Tuning a nanobody against a tetratricopeptide repeat protein

The target is a tetratricopeptide repeat protein from Streptomyces, or possibly one domain of it. The binding site runs across its helices, mixing nonpolar side chains with asparagines, histidines and an arginine.

Target sequence: MLGEDNPHTLRTRNNLAFAHQSAGDLGQAIPLFKQTNEDIVRVLGDSHPATRAVAANLAAVLGARGTGGPTFKK

Starting nanobody: QVQLQESGGGLVQPGGSLRLSCIASGRTSDIDLMGWFRQVPGKERTFVSGIDWDDDSTYYVNSVKGRFTISRDRAKNTVYLQMNSLKPEDTAVYYCAAILFWGRRIYWGQGTQVTVSS

Predicted structure:
Amino acid sequence: MLGEDNPHTLRTRNNLAFAHQSAGDLGQAIPLFKQTNEDIVRVLGDSHPATRAVAANLAAVLGARGTGGPTFKK
Amino acid sequence: QVQLQESGGGLVQPGGSLRLSCIASGRTSDIDLMGWFRQVPGKERTFVSGIDWDDDSTYYVNSVKGRFTISRDRAKNTVYLQMNSLKPEDTAVYYCAAILFWGRRIYWGQGTQVTVSS
Repeated sequence: MLGEDNPHTLRTRNNLAFAHQSAGDLGQAIPLFKQTNEDIVRVLGDSHPATRAVAANLAAVLGARGTGGPTFKK
Repeated sequence: QVQLQESGGGLVQPGGSLRLSCIASGRTSDIDLMGWFRQVPGKERTFVSGIDWDDDSTYYVNSVKGRFTISRDRAKNTVYLQMNSLKPEDTAVYYCAAILFWGRRIYWGQGTQVTVSS
């Protein structure tokens, strides 16, 4: 289904993952970031600015998991 | 850059309805997604519903599907949450959120209390 792979849908998935992270719900945030990262790399490639933004968000949430708390900033 | 003001909370009996509103001001053209989270004291703030700011696609947590409806008024920069068939488990502080720039920024409102009690 190519509709789930369009950049607009990937943006929304990333935004929801970020909102979960910001709320402190890493249990929902991390799987959603991981899946979104895999899909956006496939759809847009690893050098696309949107792909890099998702990868940075994933890296940040994985680092926060190691510290046990959210790293969200205003 | 973005300020959010919620309204519409209150006390209602089980089975009742409320409509929450959230007015966005400031640099609203950069908003990707707006939505609602809720928080019970002592617990994490959890997702309730969201609406994509460009194409109006809607998203719901399973526990509210069929009971809650999210919508927006583009002219007023306002998102609404129509809450029907309310249950005591829906009791929480409801926060409006705006997410910008592929999740690089989030802004929160101050919250509005919804209480559902028999």

All structures here come from models, and every effect on binding is predicted from them rather than measured. Numbering is sequential along each chain, and mutations are always in the nanobody.

At the start, the nanobody's CDR1 and CDR2 loops place Asp32, Asp52 and Asp54 around target Arg11. CDR3 lays Ile99, Trp102 and Ile106 against the helices.

The first mutant has phenylalanine in place of Tyr59 and methionine in place of Trp102, and predicted binding is essentially unchanged. Tyr59 originally rests on target Thr12 and Leu16, while Trp102 fills a patch including Leu10, Ile40, Ala50 and Val54. The mutant's pose is too uncertain to explain this tolerance, and the starting design stays.

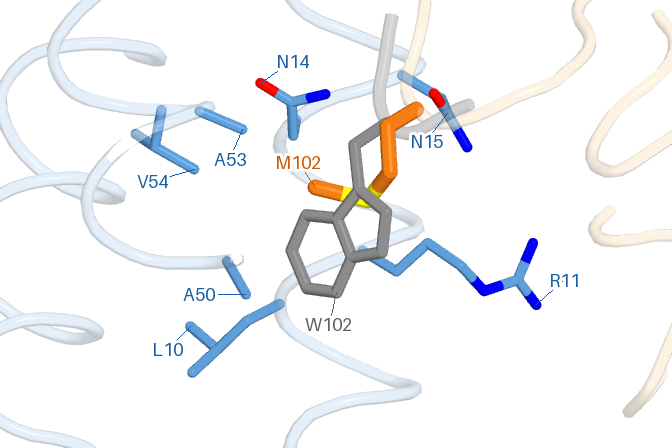
Methionine (orange) in place of Trp102 (gray), with target residues including Leu10, Arg11 and Val54 in blue. Dashes in these pictures mark polar contacts in a single prediction; the text counts only contacts that most of the models share.

With glycine in place of Leu33, proline in place of Asp55, and isoleucine in place of both Tyr59 and Arg104, predicted affinity falls. No reliable pose emerges. Losing Leu33's packing on target Asn15 and Leu16, or Asp55's hydrogen bond to His8, could contribute.

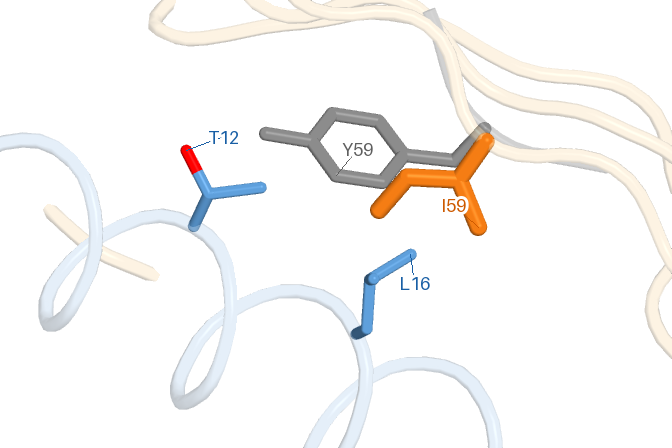
Isoleucine in place of Tyr59, overlaid on the earlier pose beside target Thr12 and Leu16.

Phenylalanine in place of Trp102 improves predicted binding. The smaller ring keeps target Arg11, Asn14 and Val54 and adds Ala53, but gives up Leu10, Ile40, Ala50 and a backbone hydrogen bond to Asn57. These contacts do not readily explain the gain. This becomes the best design so far.

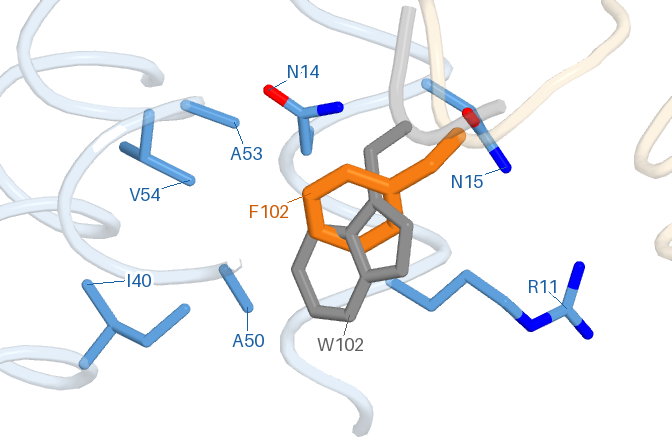
Phenylalanine in place of Trp102, near target Arg11, Asn14, Ala53 and Val54.

Glutamate in place of Asp54 leaves computed binding about level. The longer CDR2 side chain forms a salt bridge with target Arg11, which aspartate only grazes. Such a charge pair may barely repay the cost of shedding water, and the mutation is not kept.

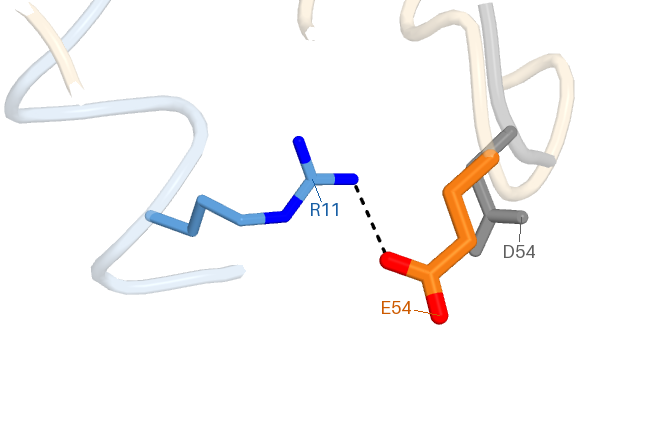
Glutamate in place of Asp54, beside target Arg11.

Tyrosine in place of Phe102 makes predicted binding weaker. The only addition is a hydroxyl, which may sit poorly near the nonpolar target residues Ala53 and Val54, although there is no dependable pose to confirm this.

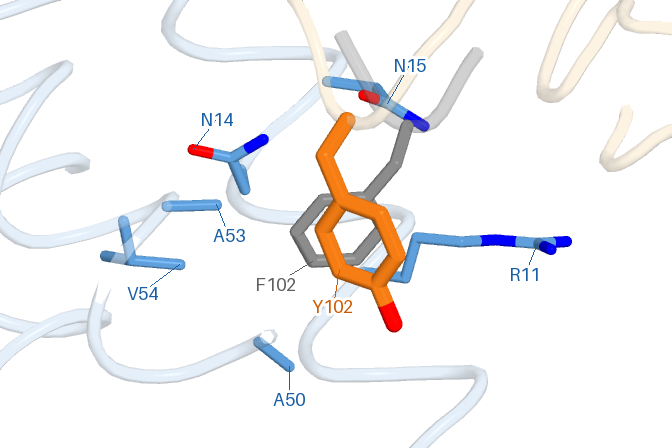
Tyrosine in place of Phe102, near target Asn14, Ala53 and Val54.

Leucine in place of Asp32 and methionine in place of Ile99 bring a large predicted loss. Leucine cannot keep the salt bridge to target Arg11, and flexible methionine may fit Asn15 and Ala19 less well than isoleucine. The new contacts are uncertain, and either mutation could be responsible.

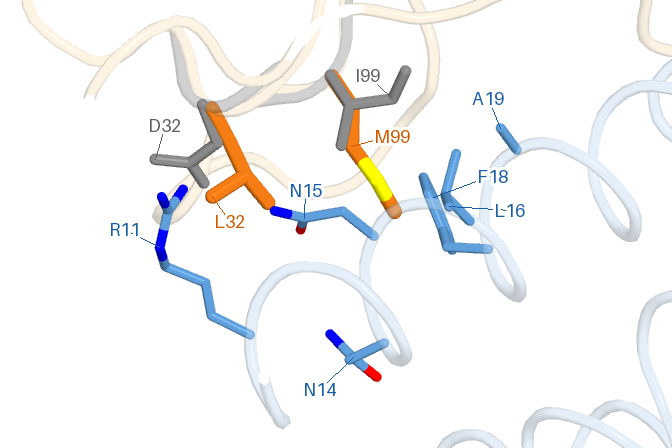
Leucine in place of Asp32 and methionine in place of Ile99, overlaid on the earlier pose near target Arg11, Asn15 and Ala19.

Next come arginine in place of Asp32, phenylalanine in place of both Asp52 and Ile99, and alanine in place of Gly103. Computed binding goes down sharply, and the nanobody cannot be placed reliably. Plausible costs include a positive charge facing target Arg11 and the loss of Asp52's hydrogen bond to Thr12.

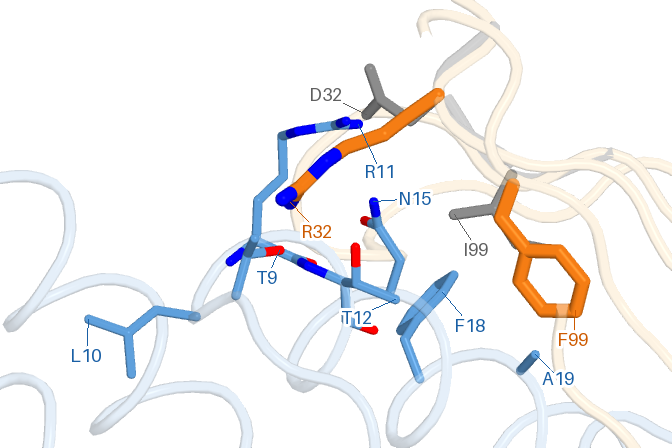
Arginine in place of Asp32 and phenylalanine in place of Ile99, overlaid on the earlier pose near target Arg11, Phe18 and Ala19.

Another mutant combines arginine in place of Tyr59, leucine in place of both Phe102 and Gly103, and isoleucine in place of Arg105. Predicted binding is much weaker. Tyr59's packing around target Pro7 and Leu16 and the CDR3 contacts at Asn14 and Asn15 are all at risk, but the unsettled pose leaves the cause open.

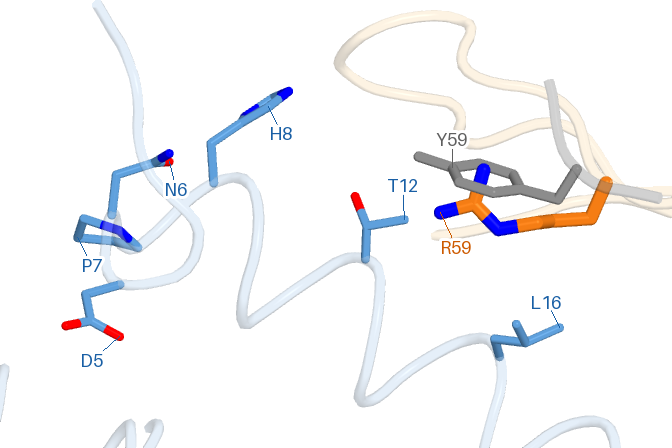
Arginine in place of Tyr59, near target Asn6, Pro7, Thr12 and Leu16.

With threonine in place of Asp52, leucine in place of Ile99, tyrosine in place of Phe102 and proline in place of Ile106, predicted affinity falls steeply. The geometry is again unclear. The tyrosine is already unfavorable alone, and proline may distort CDR3 where Ile106 meets target Phe18, Ala19 and Ser22.

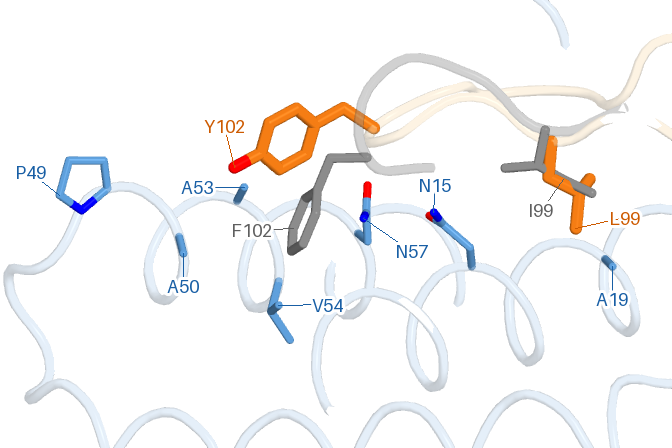
Tyrosine in place of Phe102 and leucine in place of Ile99, near target Asn15, Ala19 and Val54.

Isoleucine in place of Gly103 greatly reduces predicted binding. Glycine's backbone hydrogen-bonds to target Asn15, and the mutant has no trustworthy pose. A branched side chain probably crowds this close approach or prevents a bend that glycine allows.

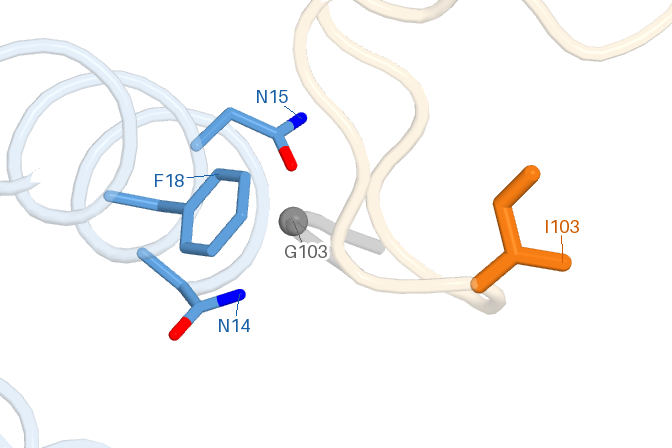
Isoleucine in place of Gly103, overlaid on the earlier pose beside target Asn14, Asn15 and Phe18.

Glutamate in place of Asp32, alanine in place of Thr58, tryptophan in place of Phe102 and glutamine in place of Arg104 together give a predicted gain. Glu32 trades the salt bridge with target Arg11 for packing against it and a hydrogen bond to Asn15. Trp102 recovers its original contacts. Where Arg104 only brushes the target, Gln104 packs against Ala53 and hydrogen-bonds to its backbone and to Asn57.

Position 58 makes no steady contact either way, and nanobody Ile106 loses some packing. No mutation can take sole credit, and all four carry forward in the best design so far.

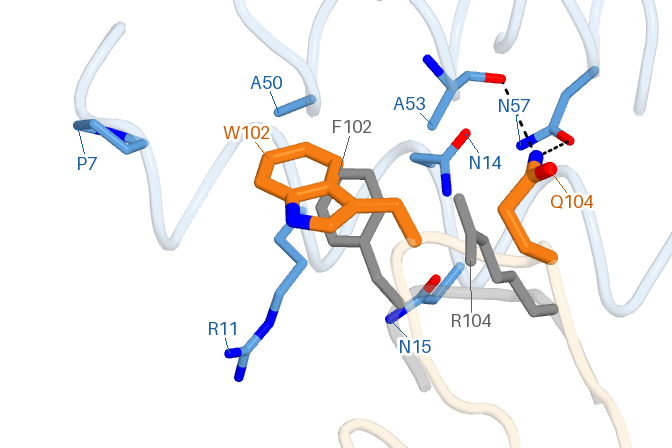
Tryptophan in place of Phe102 and glutamine in place of Arg104, near target Asn14, Ala53 and Asn57.

Putting aspartate back in place of Glu32 makes predicted binding much weaker. The salt bridge to target Arg11 returns, but the hydrogen bond to Asn15 gives way to simple packing. In this design, glutamate's extra reach appears to matter more than the charge pair.

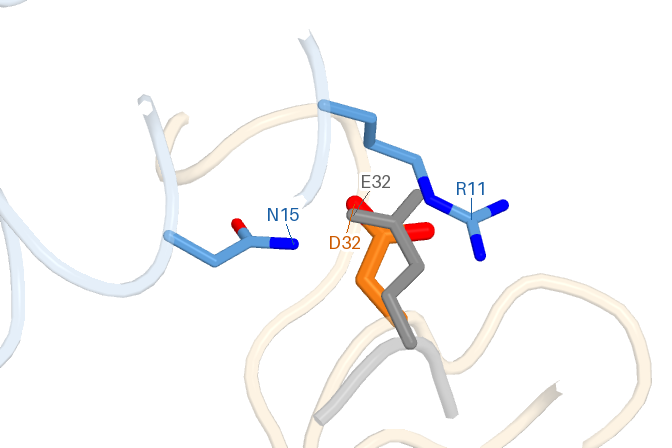
Aspartate in place of Glu32, beside target Arg11 and Asn15.

Tryptophan in place of Gly103 and tyrosine in place of Gln104 produce a large predicted loss. The bulky rings may disrupt Gly103's backbone hydrogen bond to target Asn15 and Gln104's bonds to Ala53 and Asn57, but the pose is too uncertain to tell.

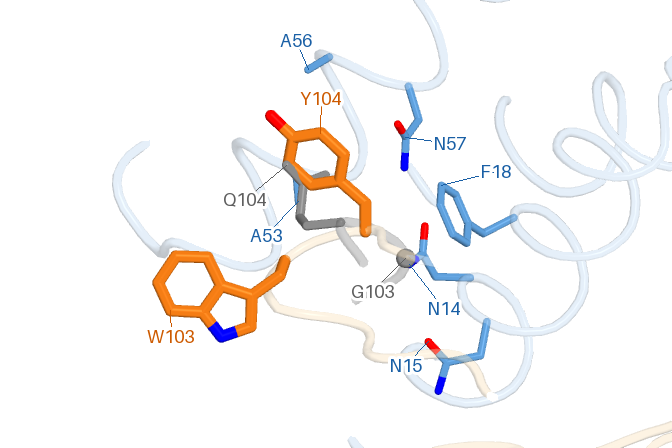
Tryptophan in place of Gly103 and tyrosine in place of Gln104, near target Asn15, Phe18, Ala53 and Asn57.

With valine in place of Met34 and leucine in place of Asp54, predicted affinity rises greatly. Leu54 still lies against target His8 but gives up the salt bridge that Asp54 makes with Arg11 in this design. A nonpolar side chain may suit the histidine ring better. Position 34 has no steady target contact before or after, though it could help shape CDR1. Their shares are unresolved, and both join the best design so far.

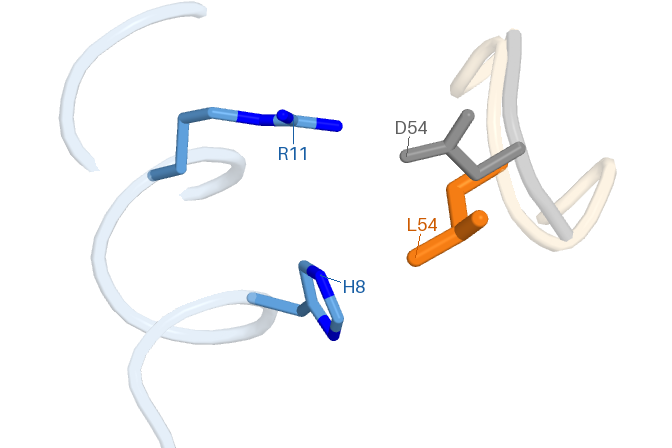
Leucine in place of Asp54, beside target His8 and Arg11.

Methionine in place of Leu33 and leucine in place of Trp102 send computed binding far down. Met33 touches the same target residues as before, Asn15 and Leu16. Leu102 keeps its backbone hydrogen bonds and picks up target Ala53 but no longer reaches Leu10, Ile40 or Val54, and nanobody Gly103 loses its bond to Asn15. The contacts point toward position 102, though neither mutation is tested alone.

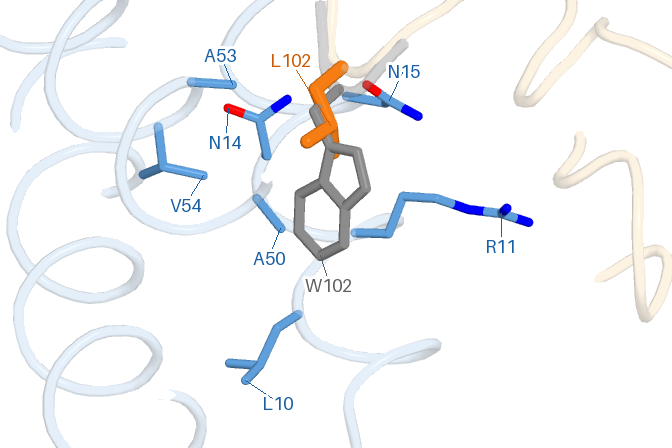
Leucine in place of Trp102, near target Leu10, Arg11, Ala50 and Val54.

With asparagine in place of Trp102, predicted binding is greatly reduced. Of tryptophan's contacts, only the backbone hydrogen bond to target Asn14 survives. A small polar side chain probably leaves the nonpolar patch uncovered, and new hydrogen bonds from nanobody Asp55 and Gly103 do not compensate.

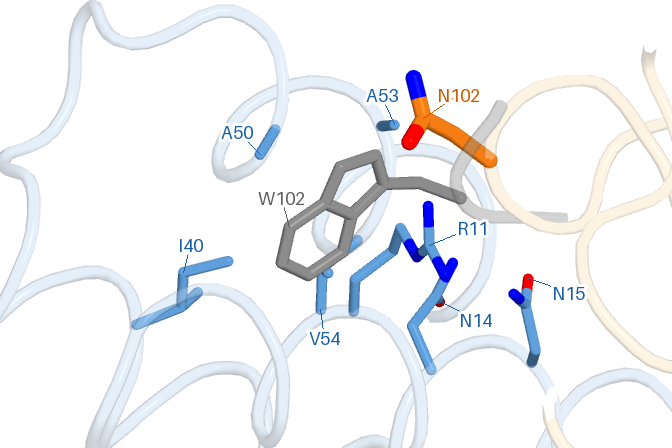
Asparagine in place of Trp102, near target Asn14, Ile40, Ala50 and Val54.

Valine in place of Ile99 lowers predicted affinity. One carbon shorter, it still rests on target Asn15 and Phe18 but loses Ala19, suggesting that isoleucine fills this space more completely.

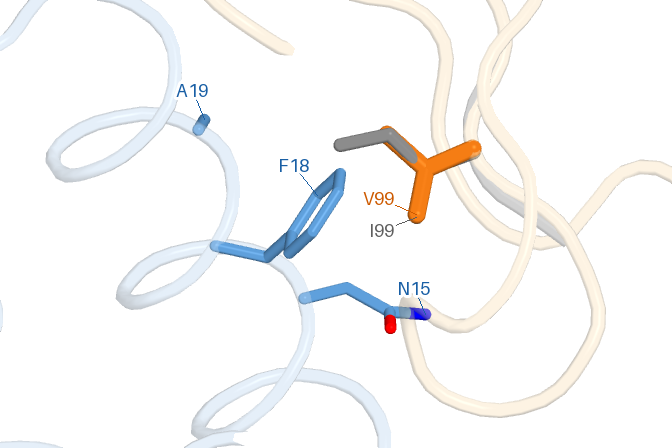
Valine in place of Ile99, beside target Asn15, Phe18 and Ala19.

The best design overall carries Glu32, Val34, Leu54, Ala58 and Gln104, with the original tryptophan back at position 102. Its predicted binding is much stronger than that of the starting nanobody, and its interface is modelled with confidence.

Final nanobody: QVQLQESGGGLVQPGGSLRLSCIASGRTSDIELVGWFRQVPGKERTFVSGIDWLDDSAYYVNSVKGRFTISRDRAKNTVYLQMNSLKPEDTAVYYCAAILFWGQRIYWGQGTQVTVSS

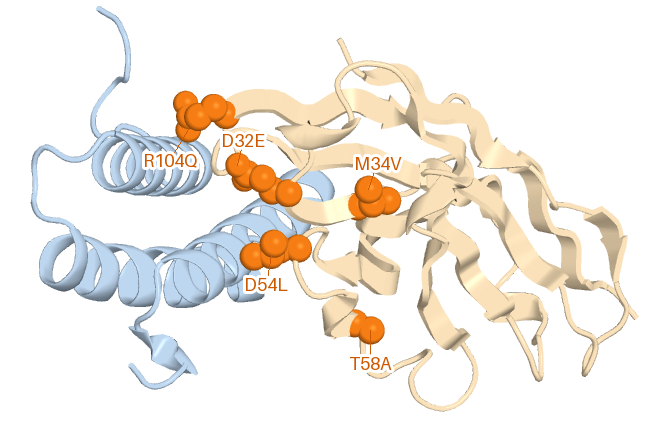
The final complex, with the target in pale blue, the nanobody in pale orange and the side chains that differ from the start as orange spheres.

For this target, the predictions favor a large, mostly nonpolar ring at nanobody position 102. Tryptophan covers the patch around target Leu10, Ile40 and Val54, and phenylalanine does better in the starting design, while tyrosine and asparagine fare poorly. Nearby, they favor isoleucine over valine at 99 and glycine at 103, where every mutant that adds a side chain suffers a large predicted loss.

At position 32, glutamate reaching target Asn15 is preferred to aspartate. Glutamine at 104, bonding to target Ala53 and Asn57, and leucine at 54, against target His8, both belong to predicted gains, though neither is tested alone. Nanobody Leu33, Phe37, Phe47 and Tyr59 supply further packing, and Asp52 a hydrogen bond. The predictions argue against crowding CDR3 or chasing salt bridges to target Arg11 at the expense of close packing and hydrogen bonds to the target's asparagines.